Interviewer: A phenylalanine sits between an arginine and an isoleucine on one strand of our target, the transposon-encoded protein TnpW from unclassified Lachnospiraceae. The binder is an antibody Fv, with its heavy chain (HC) and light chain (LC) each numbered sequentially.

The target sequence is: MAQKYQIGDTAYIVESNRFIRDVKITKHIAGSYIIKFVDSGGGIRVHESRLFPSEEDANNMLKERAYHNSC

The starting design is: VH: QVQLVQSGAEVKKPGASVKVSCKASGYNLNNFYVHWVRQAPGQRLEWMGWIHLENGETKYSQKFQGRVTITRDTSASTAYMELSSLRSEDTAVYYCAGGRSYDGKTIWFKYWGQGTLVTVSS VL: DIQMTQSPSTLSASVGDRVTITCRASQSISNKLAWYQQKPGKAPKLLIYDADDLQSGVPSRFSGSGSGTEFTLTISSLQPDDFATYYCQQAGSNPGTFGQGTKVEIK

Here is the predicted structure of the unmutated complex.
């Protein structure tokens, strides 16, 4: 599979179904990435599916969750 | 992406007060901190304080404690900085700046307003 | 209170030069240092965070290094767009403190 993110890219993650957090891609490991949180500097390993390429994409996920919860 | 837009330039007399607004727009502002930073002509940037847009928590620089009040209007995503008892040395460009912070401990100013010139003269 | 001292205060350089700006903290701030670029009449622009992490959209000729008390911003090949004033900022304690700035001028 083609590598979606490159080392040094900025991407976005949604936490607690509420918060968008900026992350920096630091390493790629077979469908997963090591990322660093821009605000805190902390690192975690996440599957590619948790990452969003833009704030807009991450926000659209949050809006879809809010809509479904209100139904 | 977040944008910060400030109110226009102000001219004030010594002893007056000024209130500068900073409207935040963009995605997901619920953990967004607005800081106020000023810069007198030819001088370094000087931090004044911050407000958390959603919960209203504030912190002030000790230098400005007692003269600065930072407030917000959650429904308009707008922060305000009011500086009282103005002096000529308060002449400066006032910036709002900020970013998202999950725990509030690290403050990188990714977003900046355009600045508001406040001139204090007799 | 953490004091931030930059050197030099003013630096004259030509296009193509390698430029180095130093920032020293009065006590250890780990890697919690940012660099900003400011041009006349404009707001500062974030270049580097966490001492060596390049902000999105910033040209790769900018780099940062250092930890603890001594930090360096390097421009590997100075361009016309890089004549500006540069500030360091510590975020190791609250509130964050800025250095006095380094003005990079055309030689």
């Amino acid at each position: 599979m083609a590598q979606k993110y490159q080392i040094g890219d900025t991407a976005y993650i949604v936490e607690s179904n509420r918060f968008i957090r900026d992350v920096k891609i630091t390493k790629h490991i077979a469908g997963s990435y090591i990322i660093k949180f821009v605000d805190s500097g902390g690192g975690i390993r996440v599957h590619e599916s948790r990452l969003f390429p833009s704030e807009e994409d991450a926000n659209n996920m949050l809006k879809e969750r809010a809509y479904h919860n209100s139904c | 992406q977040v944008q910060l837009v400030q109110s226009g330039a102000e001219v004030k007399k010594p002893g007056a007060s000024v209130k500068v607004s900073c409207k935040a727009s963009g995605y997901n502002l619920n953990n967004f901190y607005v800081h106020w930073v000023r810069q007198a002509p030819g001088q370094r940037l000087e931090w004044m304080g911050w407000i958390h847009l959603e919960n209203g928590e504030t912190k002030y620089s000790q230098k400005f404690q007692g003269r600065v009040t930072i407030t917000r209007d959650t429904s308009a995503s707008t922060a305000y900085m009011e500086l009282s008892s103005l002096r000529s040395e308060d002449t400066a460009v006032y910036y709002c700046a900020g970013g998202r912070s999950y725990d509030g401990k690290t403050i990188w100013f990714k977003y900046w307003g355009q600045g508001t010139l406040v001139t204090v003269s007799s | 209170d953490i004091q931030m001292t930059q050197s030099p205060s003013t630096l004259s350089a030509s296009v193509g030069d390698r430029v180095t700006i130093t920032c020293r903290a009065s006590q250890s701030i780990s890697n919690k240092l940012a660099w900003y670029q400011q041009k006349p009449g404009k707001a500062p622009k974030l270049l580097i965070y966490d001492a060596d992490d390049l902000q999105s959209g910033v040209p790769s000729r900018f780099s940062g290094s250092g930890s603890g008390t001594e930090f360096t911003l390097t421009i590997s090949s100075l361009q016309p767009d890089d004549f500006a004033t540069y500030y360091c900022q510590q975020a190791g304690s609250n509130p964050g403190t800025f250095g006095q700035g380094t003005k990079v001028e055309i030689k």

How do they meet?

Designer: Every structure and outcome here is computed, and none rests on measured binding. The HC loops cover that strand around target Phe19 and reach a helix at Glu55 and a loop at Asp39. The LC faces target Lys24 and Lys36.

Interviewer: Is HC Y27F bad news for binding?

Designer: Neither good nor bad, by prediction, so the starting design stays. Phe27 rests against target Glu55, Glu56 and Asn59 just as Tyr27 does, suggesting that the hydroxyl is dispensable. Elsewhere, HC Asn28 loses a hydrogen bond to the target's Ile20 backbone, and HC Arg100 its salt bridge with Asp22, at no evident net cost.

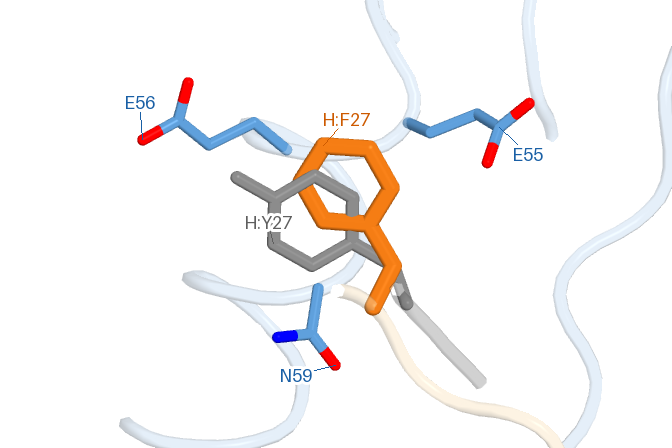
HC Y27F beside target Glu55, Glu56 and Asn59, with the old side chain gray, the new one orange and target residues blue. These views use one predicted model apiece and draw its polar contacts as dashes; the text counts only contacts that most of the models share.

Interviewer: Is HC N30H + LC D53S predicted to strengthen or weaken binding?

Designer: To weaken it. HC Asn30 normally hydrogen-bonds to the backbone of target Arg18 and touches Phe19, while LC Asp53 pairs with Lys24 and Lys36. Serine cannot supply that negative charge, but the mutant's placement is too uncertain to blame either change.

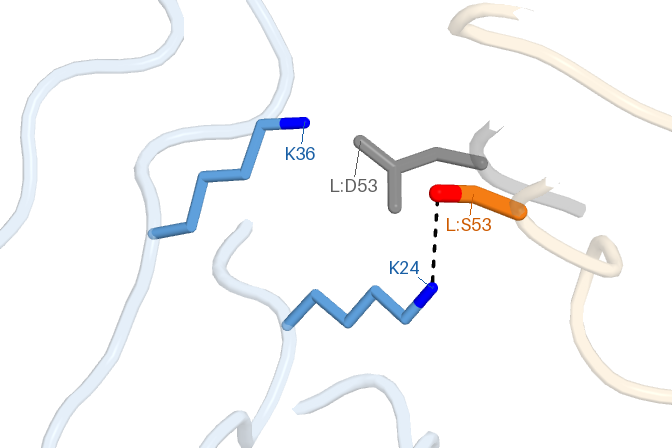
LC D53S with target Lys24 and Lys36.

Interviewer: Rate HC N28W + LC D53W: helps, hurts or neutral?

Designer: It hurts predicted binding badly, and no reliable arrangement emerges. HC Asn28 loses the amide that bonds to the target backbone at Arg18 and Ile20, and LC Asp53 again loses its charge. Two bulky rings may also crowd these polar spots.

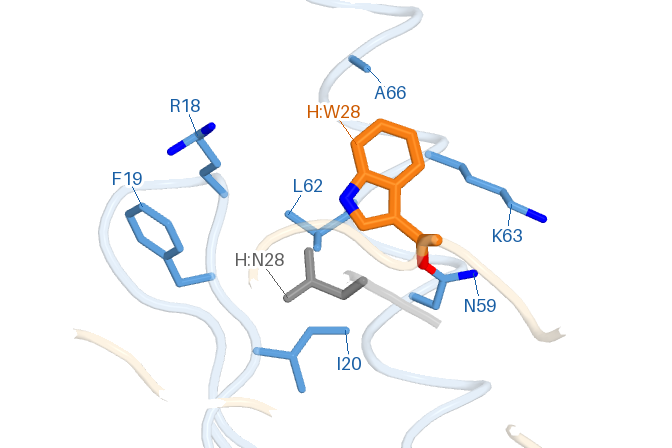
HC N28W with nearby target residues including Arg18, Phe19 and Ile20.

Interviewer: Does HC Y102M + T106Y tend to improve or spoil binding?

Designer: It improves predicted binding and becomes the best design so far. Met102 keeps the old tyrosine's contacts, lying against target Phe19 and Arg21 with a backbone hydrogen bond to Asp39. Tyr106 only grazes Asp39, losing threonine's packing and hydrogen bond there. HC Asn31 takes over the Ile20 backbone bond from Asn28. Flexible methionine may fit better than a rigid ring, though this pair alone cannot assign credit.

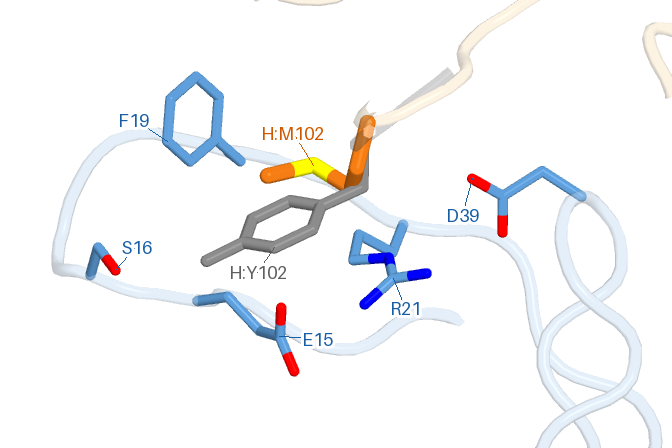
HC Y102M with target residues including Phe19, Arg21 and Asp39.

Interviewer: Suppose HC N30I + M102Y goes into that design. What happens?

Designer: Binding would probably weaken sharply. Isoleucine cannot make Asn30's side-chain hydrogen bond to target Arg18, and tyrosine replaces the methionine against Phe19 and Arg21. The model cannot place this mutant with confidence, so its contacts are unknown.

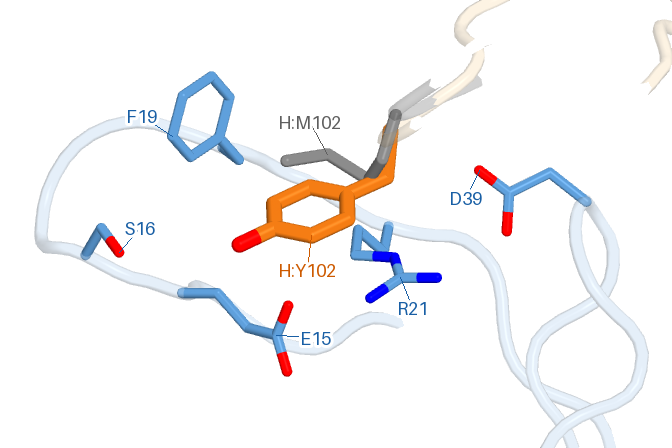
HC M102Y with target residues including Phe19, Arg21 and Asp39.

Interviewer: Is HC N30I + D103E bad news?

Designer: Yes, predicted binding falls. Ile30 leans on target Arg18 and Phe19 without the backbone hydrogen bond, and HC Asn31 loses its bond to Ile20, although HC Lys110 gains a salt bridge with Glu55. Neither acid at HC 103 holds a steady contact. The lost bonds may matter, but either change could be responsible.

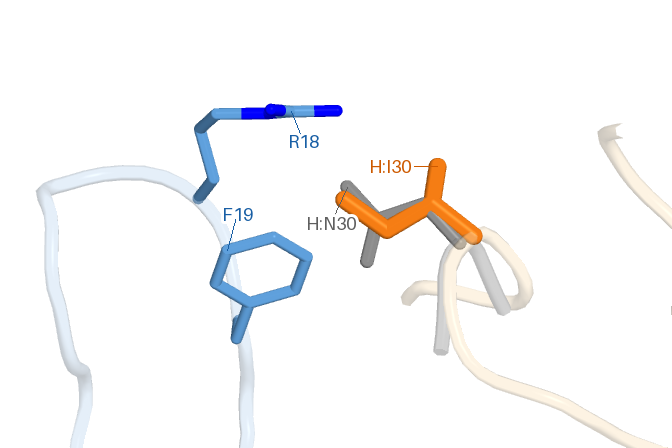
HC N30I beside target Arg18 and Phe19.

Interviewer: Does HC D103E alone strengthen or weaken binding?

Designer: It is predicted to weaken it, so the previous loss need not come from Ile30. Asp103 has no lasting contact, while the longer glutamate just brushes target Asp39. Repulsion between the acids is plausible, but so faint a contact explains little.

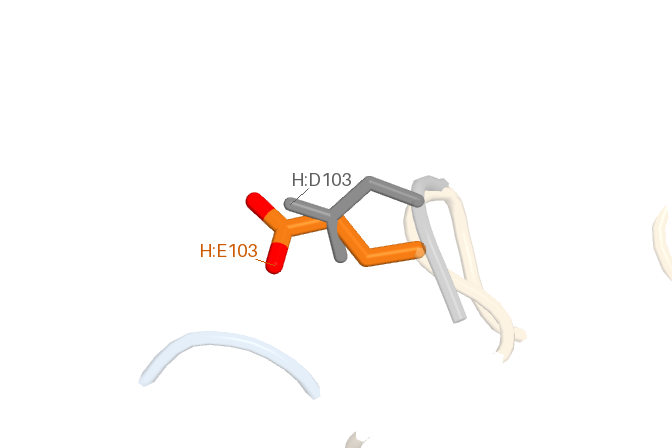
HC D103E, with no target residue near enough to be drawn.

Interviewer: How do you rate HC N28S + M102Y?

Designer: It hurts a great deal in the prediction. Ser28 still touches target Ile20 but gives up asparagine's bond to the Arg18 backbone and its contact with Leu62. Tyr102 retains methionine's contacts and even adds a hydrogen bond to Ser16, so an extra bond is no guarantee of a better design.

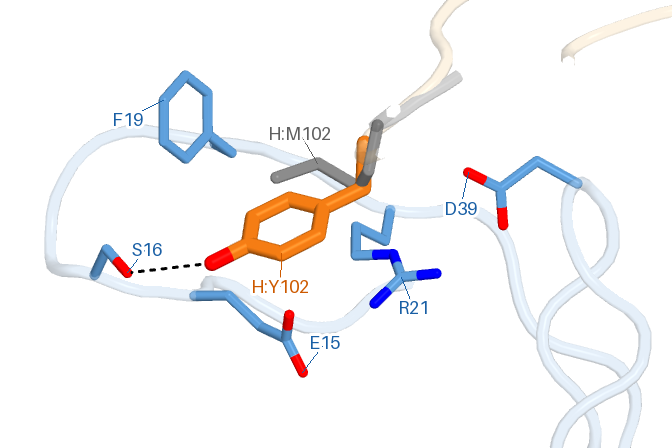
HC M102Y with target residues including Ser16, Phe19 and Arg21.

Interviewer: Does HC M102Y by itself improve or spoil binding?

Designer: It spoils predicted binding severely. The ring lies against target Glu15, Phe19 and Arg21, but the backbone bond to Asp39 disappears, as does HC Asn31's bond to Ile20. A new salt bridge from HC Lys110 to Glu55 does not compensate. This isolates methionine as valuable. Since tyrosine keeps the Asp39 bond in the previous mutant, I suspect overall fit matters more than that one bond.

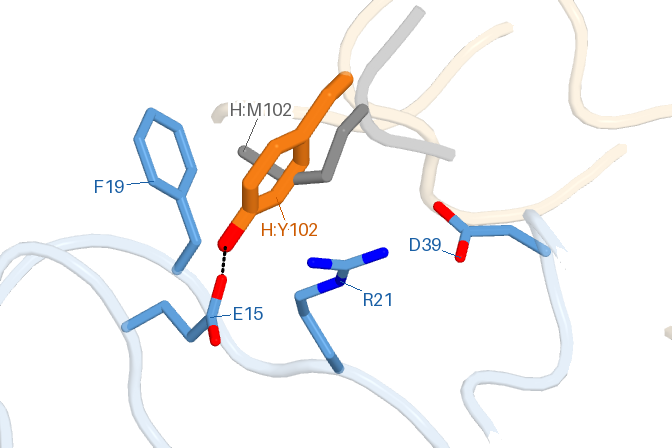
HC M102Y with target Glu15, Phe19, Arg21 and Asp39.

Interviewer: What would happen with HC Y27N + M102F?

Designer: Binding would likely be much weaker. Asn27 reaches only target Asn59, abandoning Glu55 and Glu56. Phe102 preserves methionine's contacts, yet HC Asn31 again loses Ile20, whose backbone now bonds to HC Arg100, and LC Asp53 loses its salt bridge with Lys24. Both losing a ring at HC 27 and adding one at HC 102 could contribute.

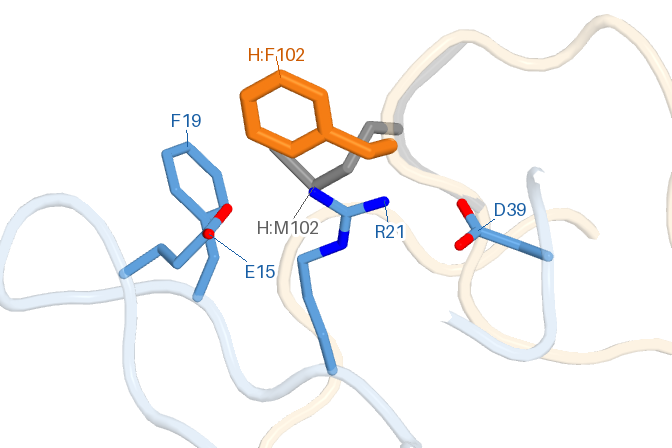
HC M102F with target Glu15, Phe19, Arg21 and Asp39.

Interviewer: Is HC N30I + W108Y bad news?

Designer: Yes, very bad for predicted binding, with no dependable placement of the mutant. Trp108 normally covers target Val38 and hydrogen-bonds to its backbone. Tyrosine puts its donor elsewhere and may miss that bond, while Ile30 lacks the amide that holds Arg18. Their effects cannot be separated.

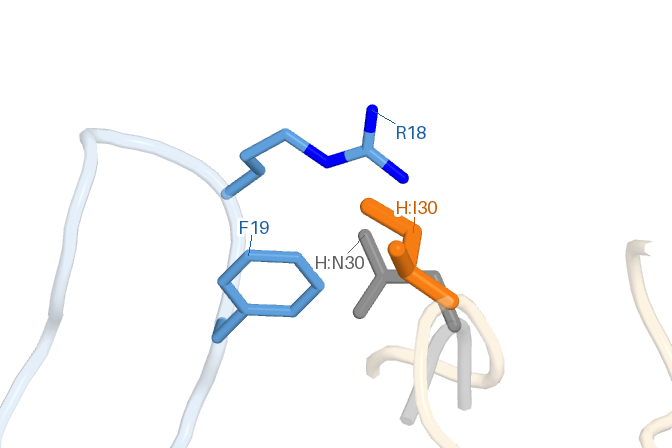
HC N30I beside target Arg18 and Phe19, with the mutant laid onto the earlier design's pose.

Interviewer: Is LC L54I + S56R expected to strengthen or weaken binding?

Designer: To weaken it. Leu54's backbone hydrogen-bonds to target Lys24, whereas Ile54 hardly reaches it, perhaps because branching near the backbone shifts the loop. Arg56 turns serine's glancing contact with Thr10 into packing and bonds to the Pro53 backbone. Those gains do not rescue the pair, which also leaves HC Asp103 near the like charge of target Asp39.

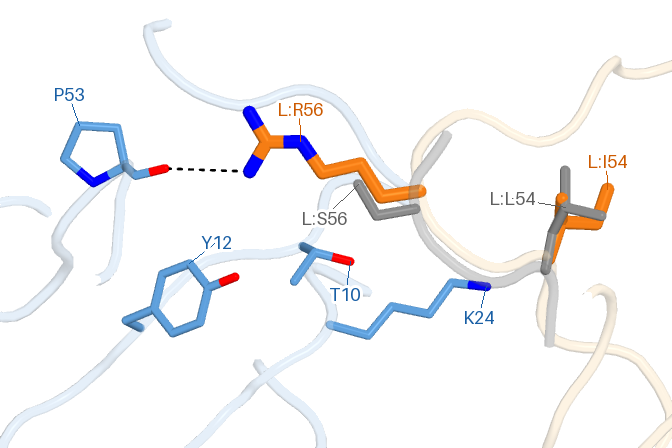
LC L54I + S56R with target Thr10, Tyr12, Lys24 and Pro53.

Interviewer: Rate HC E54F + M102Y.

Designer: It hurts predicted binding heavily. Phe54 forfeits glutamate's salt bridge with target Arg18 and finds no stable partner. Tyr102 adds Glu15 to methionine's contacts, and the Ile20 backbone bond passes from HC Asn31 back to Asn28. Tyrosine alone already causes a large drop, so the cost of Phe54 is unclear.

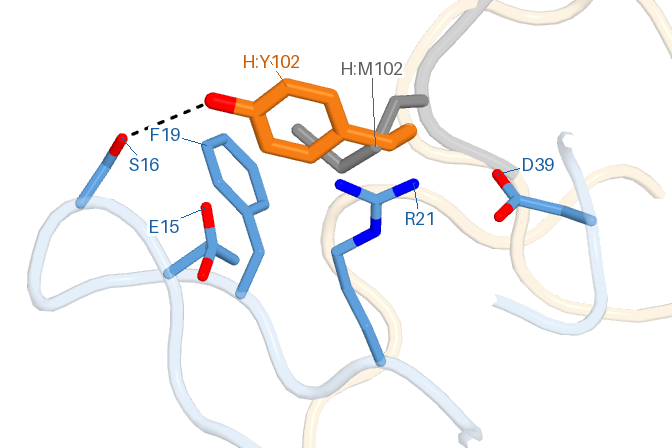
HC M102Y with target residues including Glu15, Phe19 and Arg21.

Interviewer: Does HC Y106T tend to improve or spoil binding?

Designer: It improves the prediction and is now the best design so far. The restored threonine sits against target Asp39, which tyrosine scarcely touches, so the smaller residue appears to suit this loop. That leaves HC Y102M as the only change from the start, and the apparent source of the earlier gain.

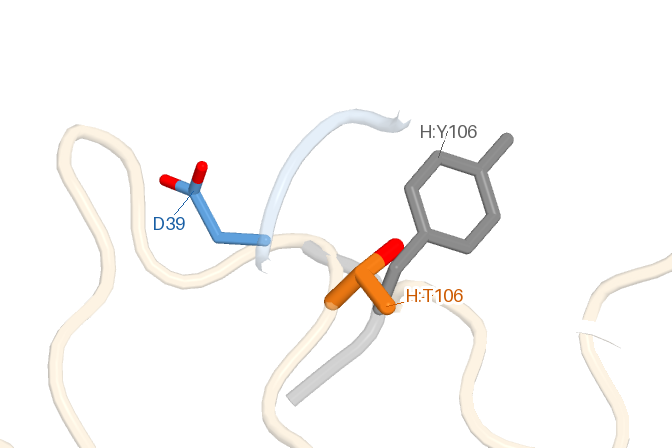
HC Y106T beside target Asp39.

Interviewer: Suppose HC Y27F + N28G is added. What then?

Designer: Binding would likely improve, and both changes carry forward. Phe27 keeps the contacts with target Glu55, Glu56 and Asn59. Gly28 only skims Ile20, giving up asparagine's Arg18 bond and Leu62 contact. However, the HC Val2 backbone now bonds to Glu55, and HC Arg100 packs against that residue too. Glycine may let the loop settle toward the helix. Y27F is neutral in the starting design, which hints at a role for glycine, but N28G is never tested alone.

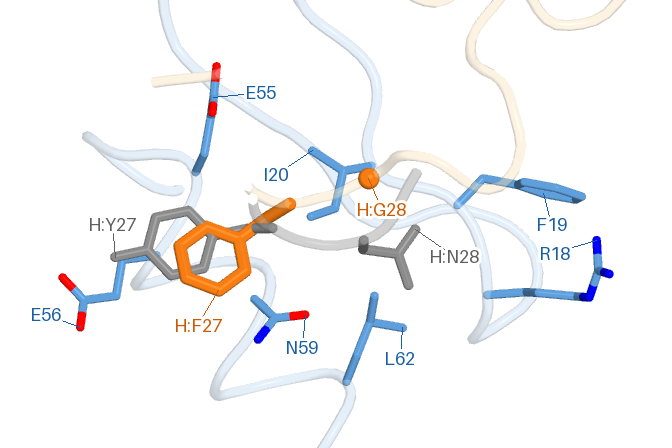
HC Y27F + N28G with target residues including Arg18, Ile20, Glu55, Glu56 and Asn59.

Interviewer: Is HC E54F + D103E bad news?

Designer: Yes, predicted binding drops steeply. The salt bridge with target Arg18 goes, and neither new side chain keeps hold of the target. D103E alone costs less in an earlier design, which suggests that Glu54's charge matters, though the backgrounds differ.

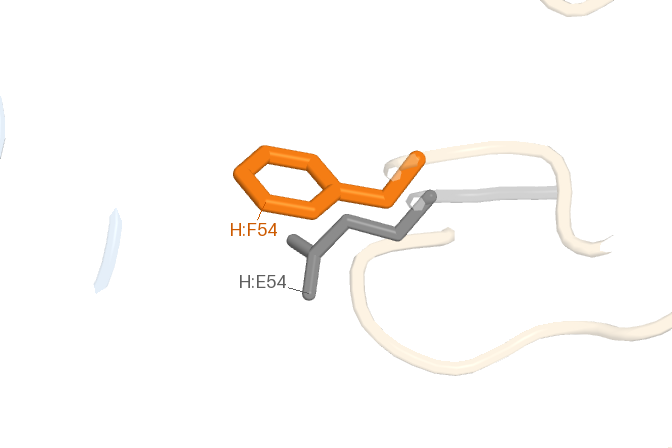
HC E54F, with the old binder laid onto the new pose and no target residue near enough to be drawn.

Interviewer: Which design comes out best overall?

Designer: The one carrying HC Y27F + N28G + Y102M, with the LC unchanged. Its predicted binding is far better than the starting design's, and its interface is confidently modelled.

Its sequence is: VH: QVQLVQSGAEVKKPGASVKVSCKASGFGLNNFYVHWVRQAPGQRLEWMGWIHLENGETKYSQKFQGRVTITRDTSASTAYMELSSLRSEDTAVYYCAGGRSMDGKTIWFKYWGQGTLVTVSS VL: DIQMTQSPSTLSASVGDRVTITCRASQSISNKLAWYQQKPGKAPKLLIYDADDLQSGVPSRFSGSGSGTEFTLTISSLQPDDFATYYCQQAGSNPGTFGQGTKVEIK

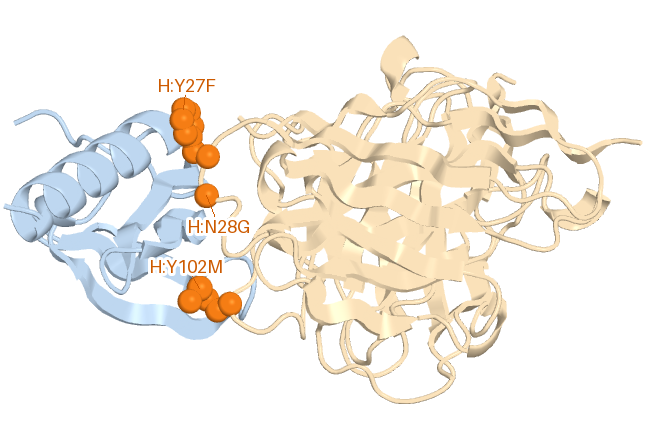
The final complex, with the target pale blue, the binder pale orange and side chains that differ from the start as orange spheres.

Interviewer: What does this target want from a binder?

Designer: The predictions favor flexible methionine at HC 102 against target Phe19 and Arg21, and an aromatic ring at HC 27 against the Glu55 helix, working well with glycine at HC 28. Compact threonine is preferred to tyrosine at HC 106. The best design also holds the target backbone through HC Asn30, Asn31 and Trp108 and LC Lys32, and bonds to Lys24 through the LC Leu54 backbone.

Charges are matched around these contacts: HC Glu54 with target Arg18, HC Arg100 with Asp22 and Glu55, HC Lys110 with Asp22, LC Asp50 with Lys36, and LC Asp53 with both Lys24 and Lys36.

The clearest things to avoid are tyrosine at HC 102 and glutamate at HC 103. Replacing HC Asn30, Glu54 or Trp108, or LC Asp53 or Leu54, also looks unfavorable in the predictions, though that evidence comes only from paired changes.